# Design review: a nanobody against a DUF7674 domain-containing protein

Target, a DUF7674 domain-containing protein from unclassified Bacteroidota (possibly one domain of it): METRIHKALYQWFPDAFSDDKKSVIESDYITLRRLAKYEIKLINGNCENKTEPFKIINLLYSEGSLYEKNTIENEFLKVIASEEKSMTLQEHLNLMPEALRSIYLKVILQN

Starting nanobody (VHH), the binder: QVQLQESGGGLVQPGGSLRLSCAASGTTSILLLVGWYRQAPGKERELVASILGDGLTFYAESVEGRFTISRDNVKNTLYLQMNSLKPEDTAMYYCRDFFSNSWGQGTQVTVSS

Structure prediction before any mutation:
């Protein structure tokens, strides 16, 4: 019932999922999109923990199944990439673990 | 306005090599994020390789180890070295500058015995 992605994200980022009106376990798609929006807020607010979502995502991705890798790319990385501009690209790459950077580049260019 | 022109396509036997070039004009700025795409008849266009500045690269799984993307910032030219070519690599090859969304007209690569 609860997936590896859902368990990890709720454990590490409870503030991203503090909506008291939702008692149902959400899909990996929704959970990853919500984390992406949370990360965008951390970046825009220049918060100290803005690198943490990328670190956890990299861990999940690096040992992930094909399903987990594709879902992270399409629901987390693509959401962040959709707001990417030339002036912000290098800054955002610097927030990512090195292994995640080439994957992000692929996601940007596939649009 | 960025203008891109591909060259270097042609007919080659399986196992052969080609080097594609993409000359950029209409700007003095370095094109930050550029890539090569290909489209075979009846298929969707797919990303083949990309490069960010002079550093980070990406390759499609089907070409990794055989193709190499590079650039010459003095000539403002993007390259795709294609080795160990297979019939499956037959396609029209396009270069793209991502942030201007500029595409070249394409260069045909045909791998046939």
């Amino acid at each position: 019932m609860e997936t590896r992605i859902h368990k990890a994200l709720y454990q590490w980022f409870p503030d991203a999922f503090s909506d008291d009106k939702k008692s149902v376990i959400e899909s990996d798609y929704i959970t990853l999109r919500r984390l992406a929006k949370y990360e965008i807020k951390l970046i825009n607010g220049n918060c100290e923990n803005k690198t943490e979502p990328f670190k956890i995502i990299n861990l999940l991705y690096s040992e992930g199944s094909l399903y987990e890798k594709n879902t992270i790319e399409n629901e987390f990385l693509k959401v962040i990439a959709s707001e990417e501009k030339s002036m912000t690209l290098q800054e955002h790459l610097n927030l990512m673990p090195e292994a995640l950077r080439s994957i992000y580049l692929k996601v940007i260019l596939q649009n | 306005q960025v203008q891109l022109q591909e060259s270097g396509g042609g007919l080659v036997q399986p196992g052969g090599s080609l080097r594609l070039s993409c000359a950029a004009s209409g700007t003095t700025s370095i094109l930050l994020l550029v890539g090569w795409y290909r489209q075979a008849p009846g298929k969707e266009r797919e990303l083949v390789a990309s490069i960010l500045g002079d550093g980070l690269t990406f390759y499609a799984e089907s070409v990794e180890g055989r193709f190499t993307i590079s650039r010459d910032n003095v000539k403002n030219t993007l390259y795709l070295q294609m080795n160990s070519l297979k019939p499956e690599d037959t396609a029209m090859y396009y270069c793209r500058d991502f942030f201007s969304n500029s595409w070249g007209q394409g260069t045909q690569v045909t791998v046939s015995s």

All structures and binding outcomes here come from computational prediction, and none is measured. Residues are numbered sequentially along each chain, not by an antibody scheme.

The site is a largely helical surface where the target's hydrophobic Leu89, Leu105, Ile108 and Leu109 lie among polar and charged residues. In the starting model, the binder's CDR1 places Leu32 against target Ser86, and Leu33 against Leu105 and Leu109. In CDR2, Ser50 meets Leu109, Leu52 meets Leu89, Leu56 lies across Arg101, Ser102 and Leu105, and Phe58 rests on Lys106. In CDR3, Phe98 covers Ile108 and Leu109, while Phe99 covers Lys85, Ser86 and Leu89. From the framework, Leu47 touches Leu109 and Tyr37 hydrogen-bonds to its backbone.

Each variant changes the running best, initially this starting design, and is compared with it.

## Phenylalanine 99 to arginine

Phenylalanine 99 to arginine is predicted to be a large regression from the running best. The binder's ring lies against target Lys85, Ser86 and Leu89, and with arginine the model finds no reliable placement for the nanobody. Losing hydrophobic cover for Leu89 while bringing positive charge near Lys85 is a plausible cause. Phe99 stays.

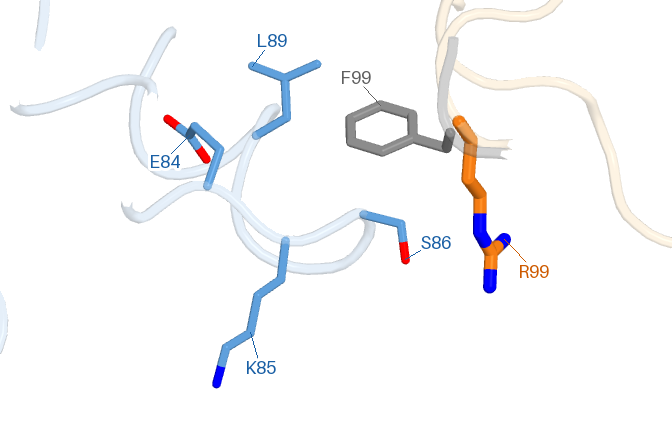
Phenylalanine 99 to arginine near target Glu84, Lys85, Ser86 and Leu89, with the old side chain gray, the new one orange and target residues blue. Here and below, any dashes link polar atoms that lie close in one sampled model; only those that persist from model to model count as bonds in the text.

## Phenylalanine 58 to aspartate

Phenylalanine 58 to aspartate may leave the binder about as potent as the running best, according to the prediction. Aspartate replaces the ring's contact with target Lys106 by a salt bridge, and binder Phe99 gains Glu84. However, binder Ser50 loses Leu109, and Leu56 loses Arg101 and Ser102. The charge pairing may simply offset the lost packing, and the change is not kept.

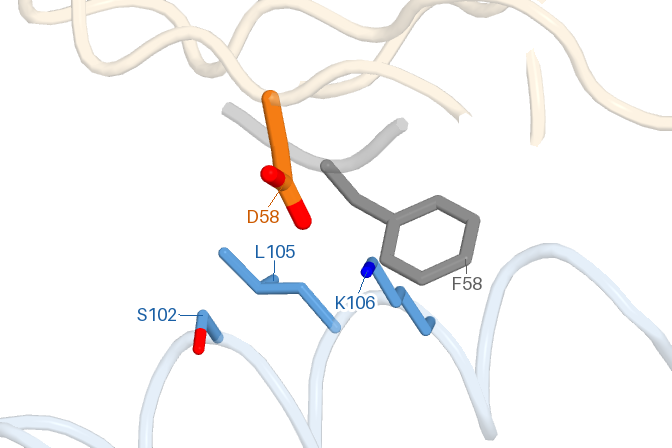
Phenylalanine 58 to aspartate beside target Ser102, Leu105 and Lys106.

## Leucine 33 to isoleucine, leucine 56 to phenylalanine, phenylalanine 58 to glutamine

For the variant combining leucine 33 to isoleucine, leucine 56 to phenylalanine and phenylalanine 58 to glutamine, predicted binding probably deteriorates. The original residues cover the target's helical stretch from Arg101 to Leu109, whereas the variant has no dependable docking arrangement. Both leucines touch target Leu105, so reshaping them together could disturb the fit there, but no single change can be blamed. None is carried forward.

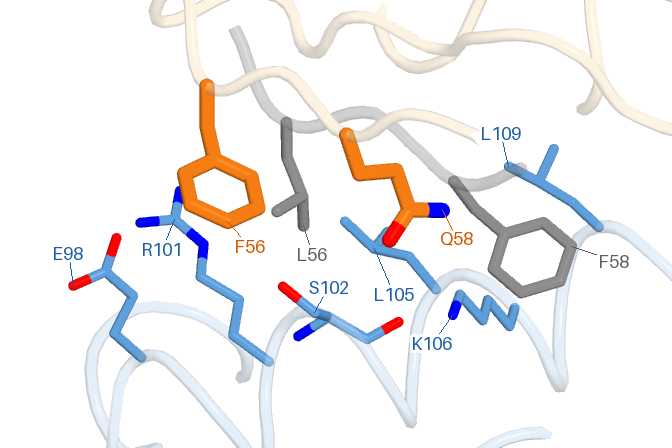
Leucine 56 to phenylalanine and phenylalanine 58 to glutamine near target Arg101, Ser102, Leu105 and Lys106.

## Phenylalanine 98 to tryptophan

Phenylalanine 98 to tryptophan is a modelled step back from the running best. The binder's phenyl ring sits against target Ile108 and Leu109, but with tryptophan the complex becomes uncertain. Both side chains are aromatic, so the larger indole may be too bulky for this spot. Phe98 stays.

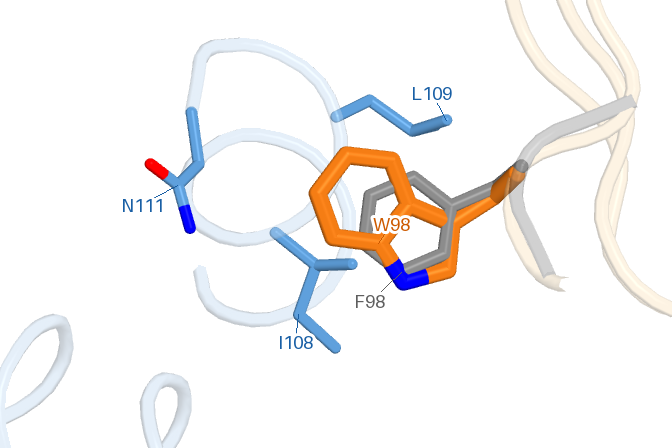
Phenylalanine 98 to tryptophan near target Ile108, Leu109 and Asn111.

## Leucine 52 to tryptophan

Leucine 52 to tryptophan may make the binder less potent than the running best, the model predicts. Binder Leu52 makes a hydrophobic contact with target Leu89, while the tryptophan variant cannot be positioned with confidence. A large, rigid ring may prevent CDR2 from settling against the target. The change is dropped.

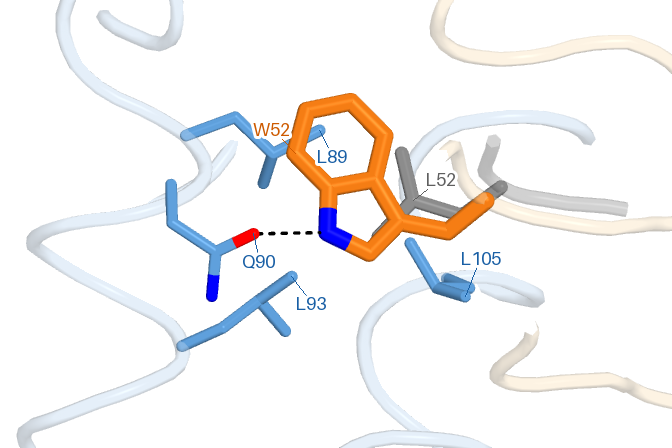
Leucine 52 to tryptophan near target Leu89, Gln90, Leu93 and Leu105.

## Leucine 32 to methionine

For the leucine 32 to methionine variant, computed binding probably weakens. Binder Leu32 touches target Ser86, and methionine leaves no trustworthy model of the interface. A longer, more flexible chain may be awkward beside that small residue, though the contacts do not settle the cause. Leu32 stays.

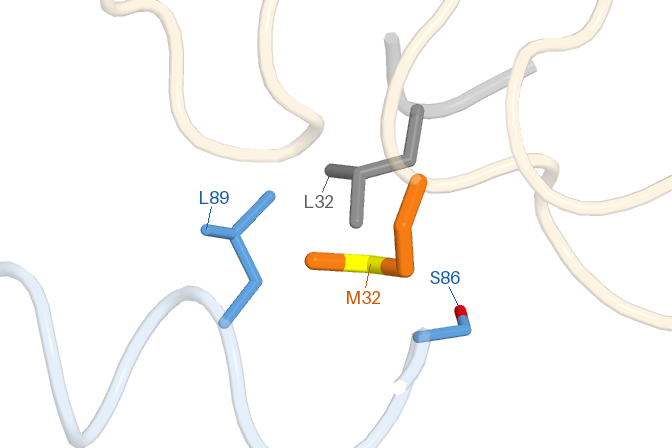
Leucine 32 to methionine near target Ser86 and Leu89.

## Serine 50 to asparagine

Serine 50 to asparagine marks a steep predicted decline from the running best. The binder's small serine fits against target Leu109, which Leu33, Leu47 and Phe98 also contact. With asparagine, no convincing complex emerges. Its larger polar amide probably crowds this hydrophobic cluster and finds few hydrogen-bond partners there. Ser50 stays.

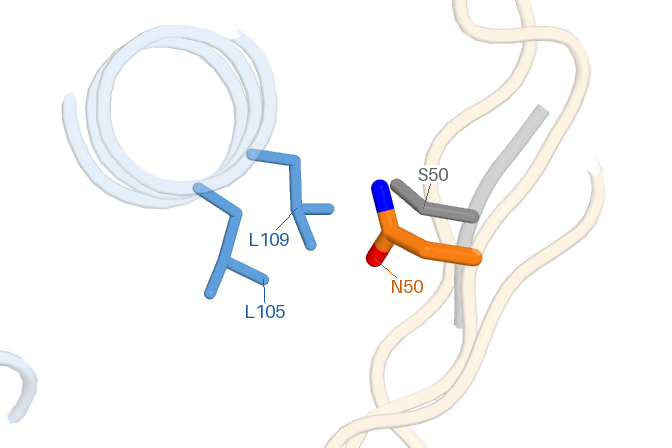
Serine 50 to asparagine beside target Leu105 and Leu109.

## Phenylalanine 58 to valine

Phenylalanine 58 to valine may render the binder far more potent than the running best, by the model's estimate. Where the ring touches only target Lys106, valine meets Ser102, Leu105 and Lys106. The backbone of binder Tyr59 gains a hydrogen bond to Lys106, although Leu56 gives up Ser102. A compact hydrophobic side chain seems to let CDR2 nestle against the helix, reaching Leu105 as neither phenylalanine nor aspartate does. This variant becomes the running best.

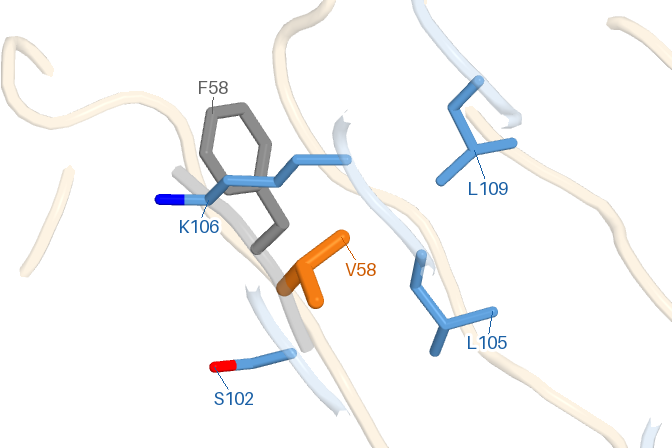
Phenylalanine 58 to valine beside target Ser102, Leu105, Lys106 and Leu109.

## Leucine 56 to glutamine

For the leucine 56 to glutamine variant, binding is expected to worsen. Leucine lies against target Arg101 and Leu105, which glutamine only grazes. Binder Leu52 switches from Leu89 to Leu105, Leu33 loses Leu105, and Val58 loses Ser102. The polar amide appears to be a poor partner for this patch, and its effect spreads to neighbouring contacts. Leu56 stays.

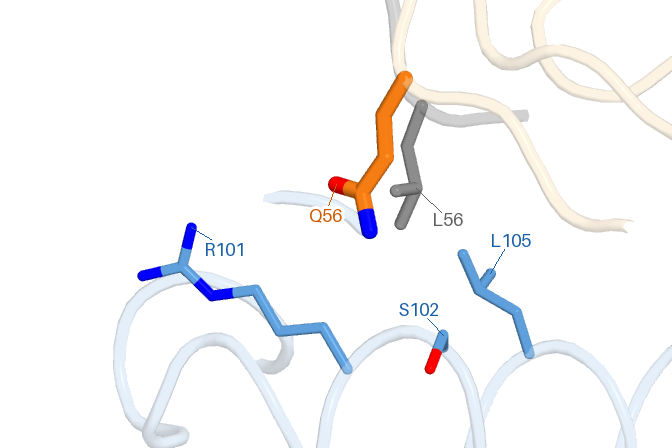
Leucine 56 to glutamine near target Arg101, Ser102 and Leu105.

## Phenylalanine 98 to tyrosine

Phenylalanine 98 to tyrosine brings essentially no predicted change from the running best. Either ring rests against target Ile108 and Leu109, and the added hydroxyl makes no new contact in this variant. The position seems to have room for it without rewarding it. The change is not adopted.

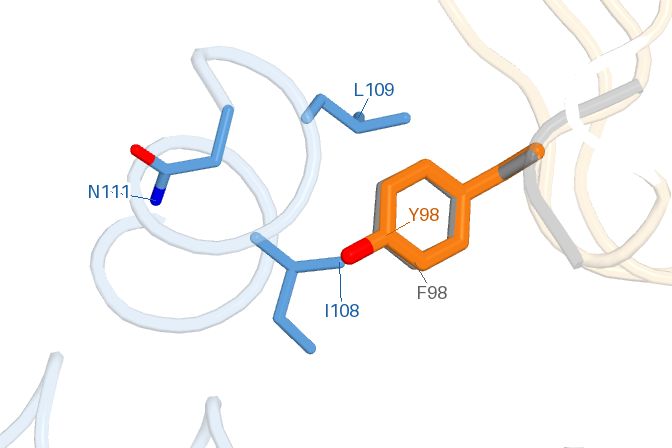
Phenylalanine 98 to tyrosine near target Ile108, Leu109 and Asn111.

## Threonine 57 to alanine

Threonine 57 to alanine may leave the binder's modelled potency level with the running best. Neither side chain makes a consistent contact with the target. Elsewhere, binder Leu32 gains target Leu89 while Leu56 loses Arg101, shifts that may cancel. Thr57 is retained.

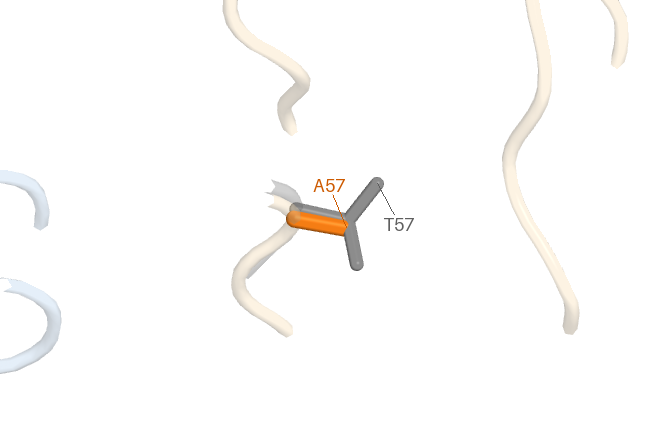
Threonine 57 to alanine, with no target residue near enough to draw.

## Leucine 33 to phenylalanine, leucine 52 to isoleucine, phenylalanine 99 to threonine

For the variant with leucine 33 to phenylalanine, leucine 52 to isoleucine and phenylalanine 99 to threonine, predicted binding probably falls sharply. In the running best, binder Leu33 covers target Leu105 and Leu109, while Leu52 and Phe99 both touch Leu89. The variant has no reliable bound arrangement. Added bulk at 33 and poorer cover for Leu89 are both plausible causes, and they cannot be separated. All three changes are dropped.

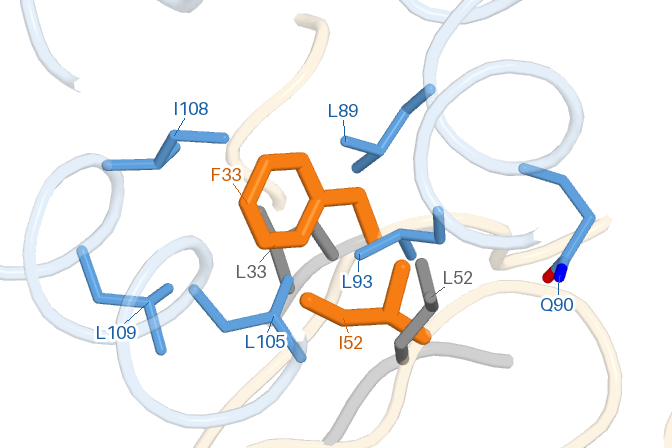
Leucine 33 to phenylalanine and leucine 52 to isoleucine near target Leu89, Leu93, Leu105 and Leu109.

## Leucine 32 to alanine, leucine 52 to threonine, phenylalanine 98 to tyrosine

Together, leucine 32 to alanine, leucine 52 to threonine and phenylalanine 98 to tyrosine give a predicted improvement on the running best. Binder Ala32 keeps the contact with target Ser86, and Thr52 meets Leu105 instead of Leu89. Tyr98 still covers Ile108 and Leu109 and now hydrogen-bonds to the Ile108 backbone. The interface also widens, with binder Leu33 reaching Leu89, Asp54 reaching Gln90 and Leu56 reaching Leu93.

Smaller side chains at 32 and 52 may let their neighbours approach the target, but the gain belongs to the combination. All three changes enter the running best.

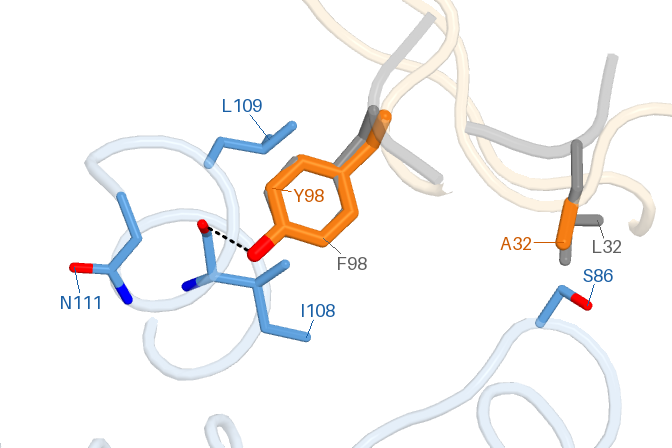
Phenylalanine 98 to tyrosine and leucine 32 to alanine near target Ser86, Ile108, Leu109 and Asn111.

## Tyrosine 98 to leucine

Tyrosine 98 to leucine may yield a binder about as potent as the running best, in the prediction. Leucine keeps the contacts with target Ile108 and Leu109 but loses the hydrogen bond to Ile108. Binder Leu56 also loses Leu93, and Tyr59 loses its bond to Lys106. Hydrophobic cover seems to matter more here than an aromatic ring. Tyr98 stays.

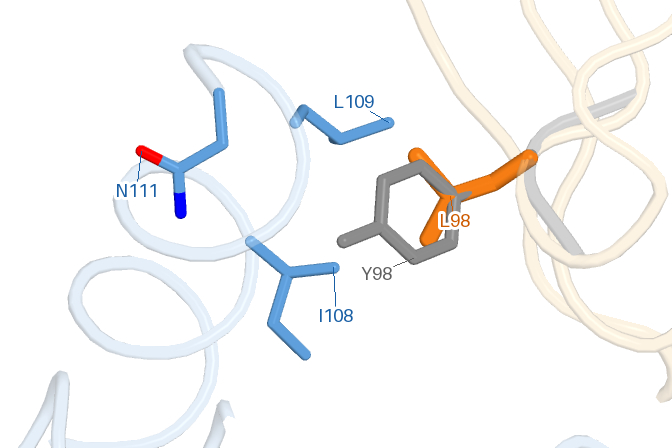
Tyrosine 98 to leucine near target Ile108, Leu109 and Asn111.

## Tyrosine 98 to phenylalanine

For the tyrosine 98 to phenylalanine variant, computed binding probably holds steady. Removing the hydroxyl removes the hydrogen bond to target Ile108, while the ring still covers Ile108 and Leu109. That bond therefore appears to add little, suggesting that the earlier combined gain comes from Ala32, Thr52 or both. Tyr98 remains in the running best.

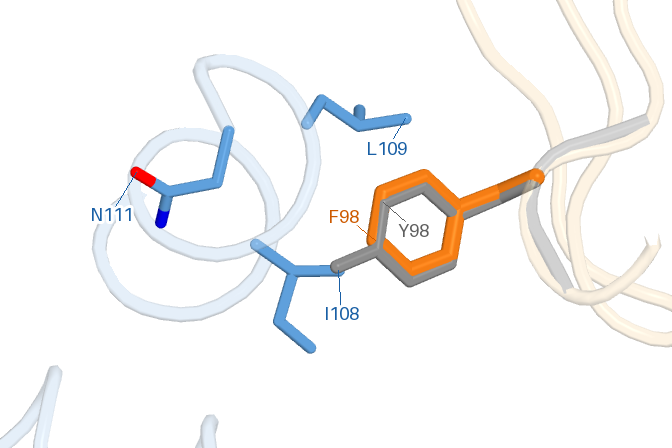
Tyrosine 98 to phenylalanine near target Ile108, Leu109 and Asn111.

## Leucine 56 to tyrosine, valine 58 to isoleucine, phenylalanine 99 to aspartate

Leucine 56 to tyrosine, valine 58 to isoleucine and phenylalanine 99 to aspartate together produce a large modelled regression from the running best. Binder Tyr56 keeps target Arg101 and Leu105 but loses Leu93, and Ile58 keeps Leu105 and Lys106 but loses Ser102. Asp99 retains only Ser86, giving up Glu84, Lys85 and Leu89. The hydrogen bonds from binder Tyr59 and Tyr98 also disappear.

Putting a charge in place of the ring at 99 is a reasonable suspect, given the arginine result, but this variant does not isolate it. None of the changes is kept.

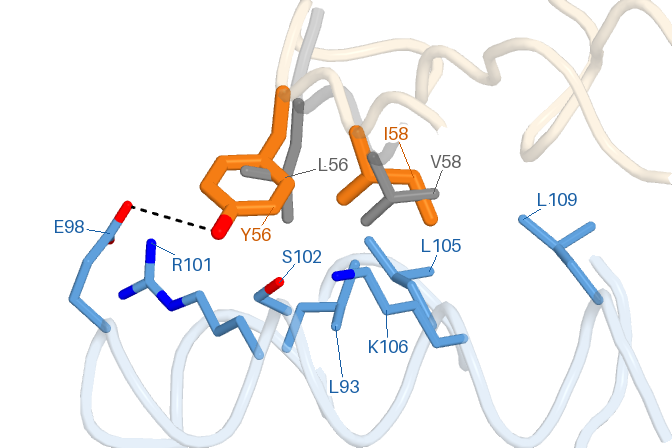
Valine 58 to isoleucine and leucine 56 to tyrosine near target Leu93, Arg101, Ser102, Leu105 and Lys106.

## Threonine 57 to alanine alongside Ala32, Thr52 and Tyr98

In this background, threonine 57 to alanine may render the binder more potent than the running best, the model predicts. Threonine has no consistent target contact, and alanine only brushes target Ser102. Binder Tyr37 loses its hydrogen bond to Leu109, and Tyr59 loses its bond to Lys106, so the contacts do not explain the gain. Since the same change is neutral earlier, its effect may depend on the surrounding residues. Ala57 is carried forward.

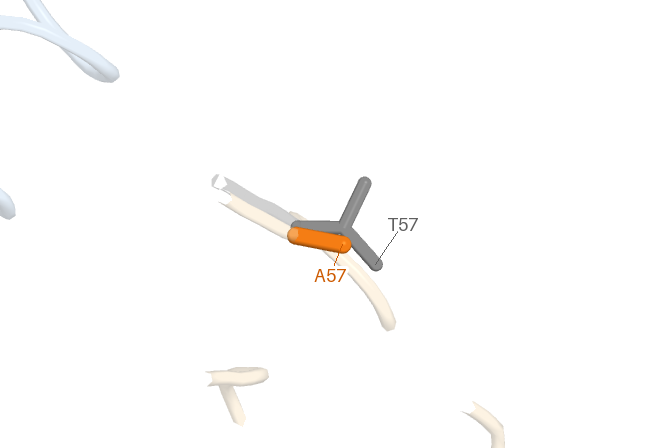
Threonine 57 to alanine, with no target residue within drawing range.

## The resulting design

The best design overall carries Ala32, Thr52, Ala57, Val58 and Tyr98. Its interface is modelled with confidence, and its predicted binding is far better than that of the start.

Final nanobody: QVQLQESGGGLVQPGGSLRLSCAASGTTSILALVGWYRQAPGKERELVASITGDGLAVYAESVEGRFTISRDNVKNTLYLQMNSLKPEDTAMYYCRDYFSNSWGQGTQVTVSS

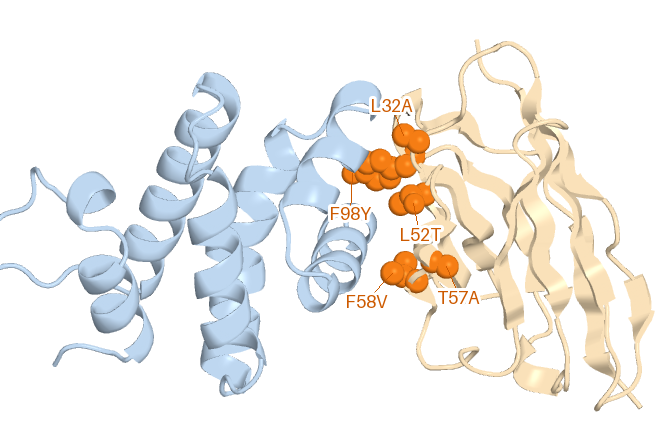
The whole final complex, with the target pale blue, the binder pale orange and side chains that differ from the start as orange spheres.

## What this target wants from a binder

The predictions favor close hydrophobic coverage of target Leu89, Leu105, Ile108 and Leu109. On the binder, they favor a compact valine at 58, the largest gain from a single change, along with leucine at 56 and phenylalanine at 99. Leu33 spans Leu89, Leu105 and Leu109, though it is never changed alone, and framework Leu47 also contacts Leu109. Position 98 accepts phenylalanine, tyrosine or leucine about equally. Small residues are favored elsewhere: serine at 50, alanine at 32 together with threonine at 52, and, in that setting, alanine at 57.

The predictions disfavor tryptophan at 52 or 98, methionine at 32, asparagine at 50 and glutamine at 56. Every variant that replaces Phe99 with a polar or charged residue fares far worse, although only arginine is tried alone. Neither the salt bridge to target Lys106 nor the hydrogen bond to Ile108 brings a clear gain, so the predictions favor fitting side-chain size and hydrophobicity to this surface over adding polar bonds.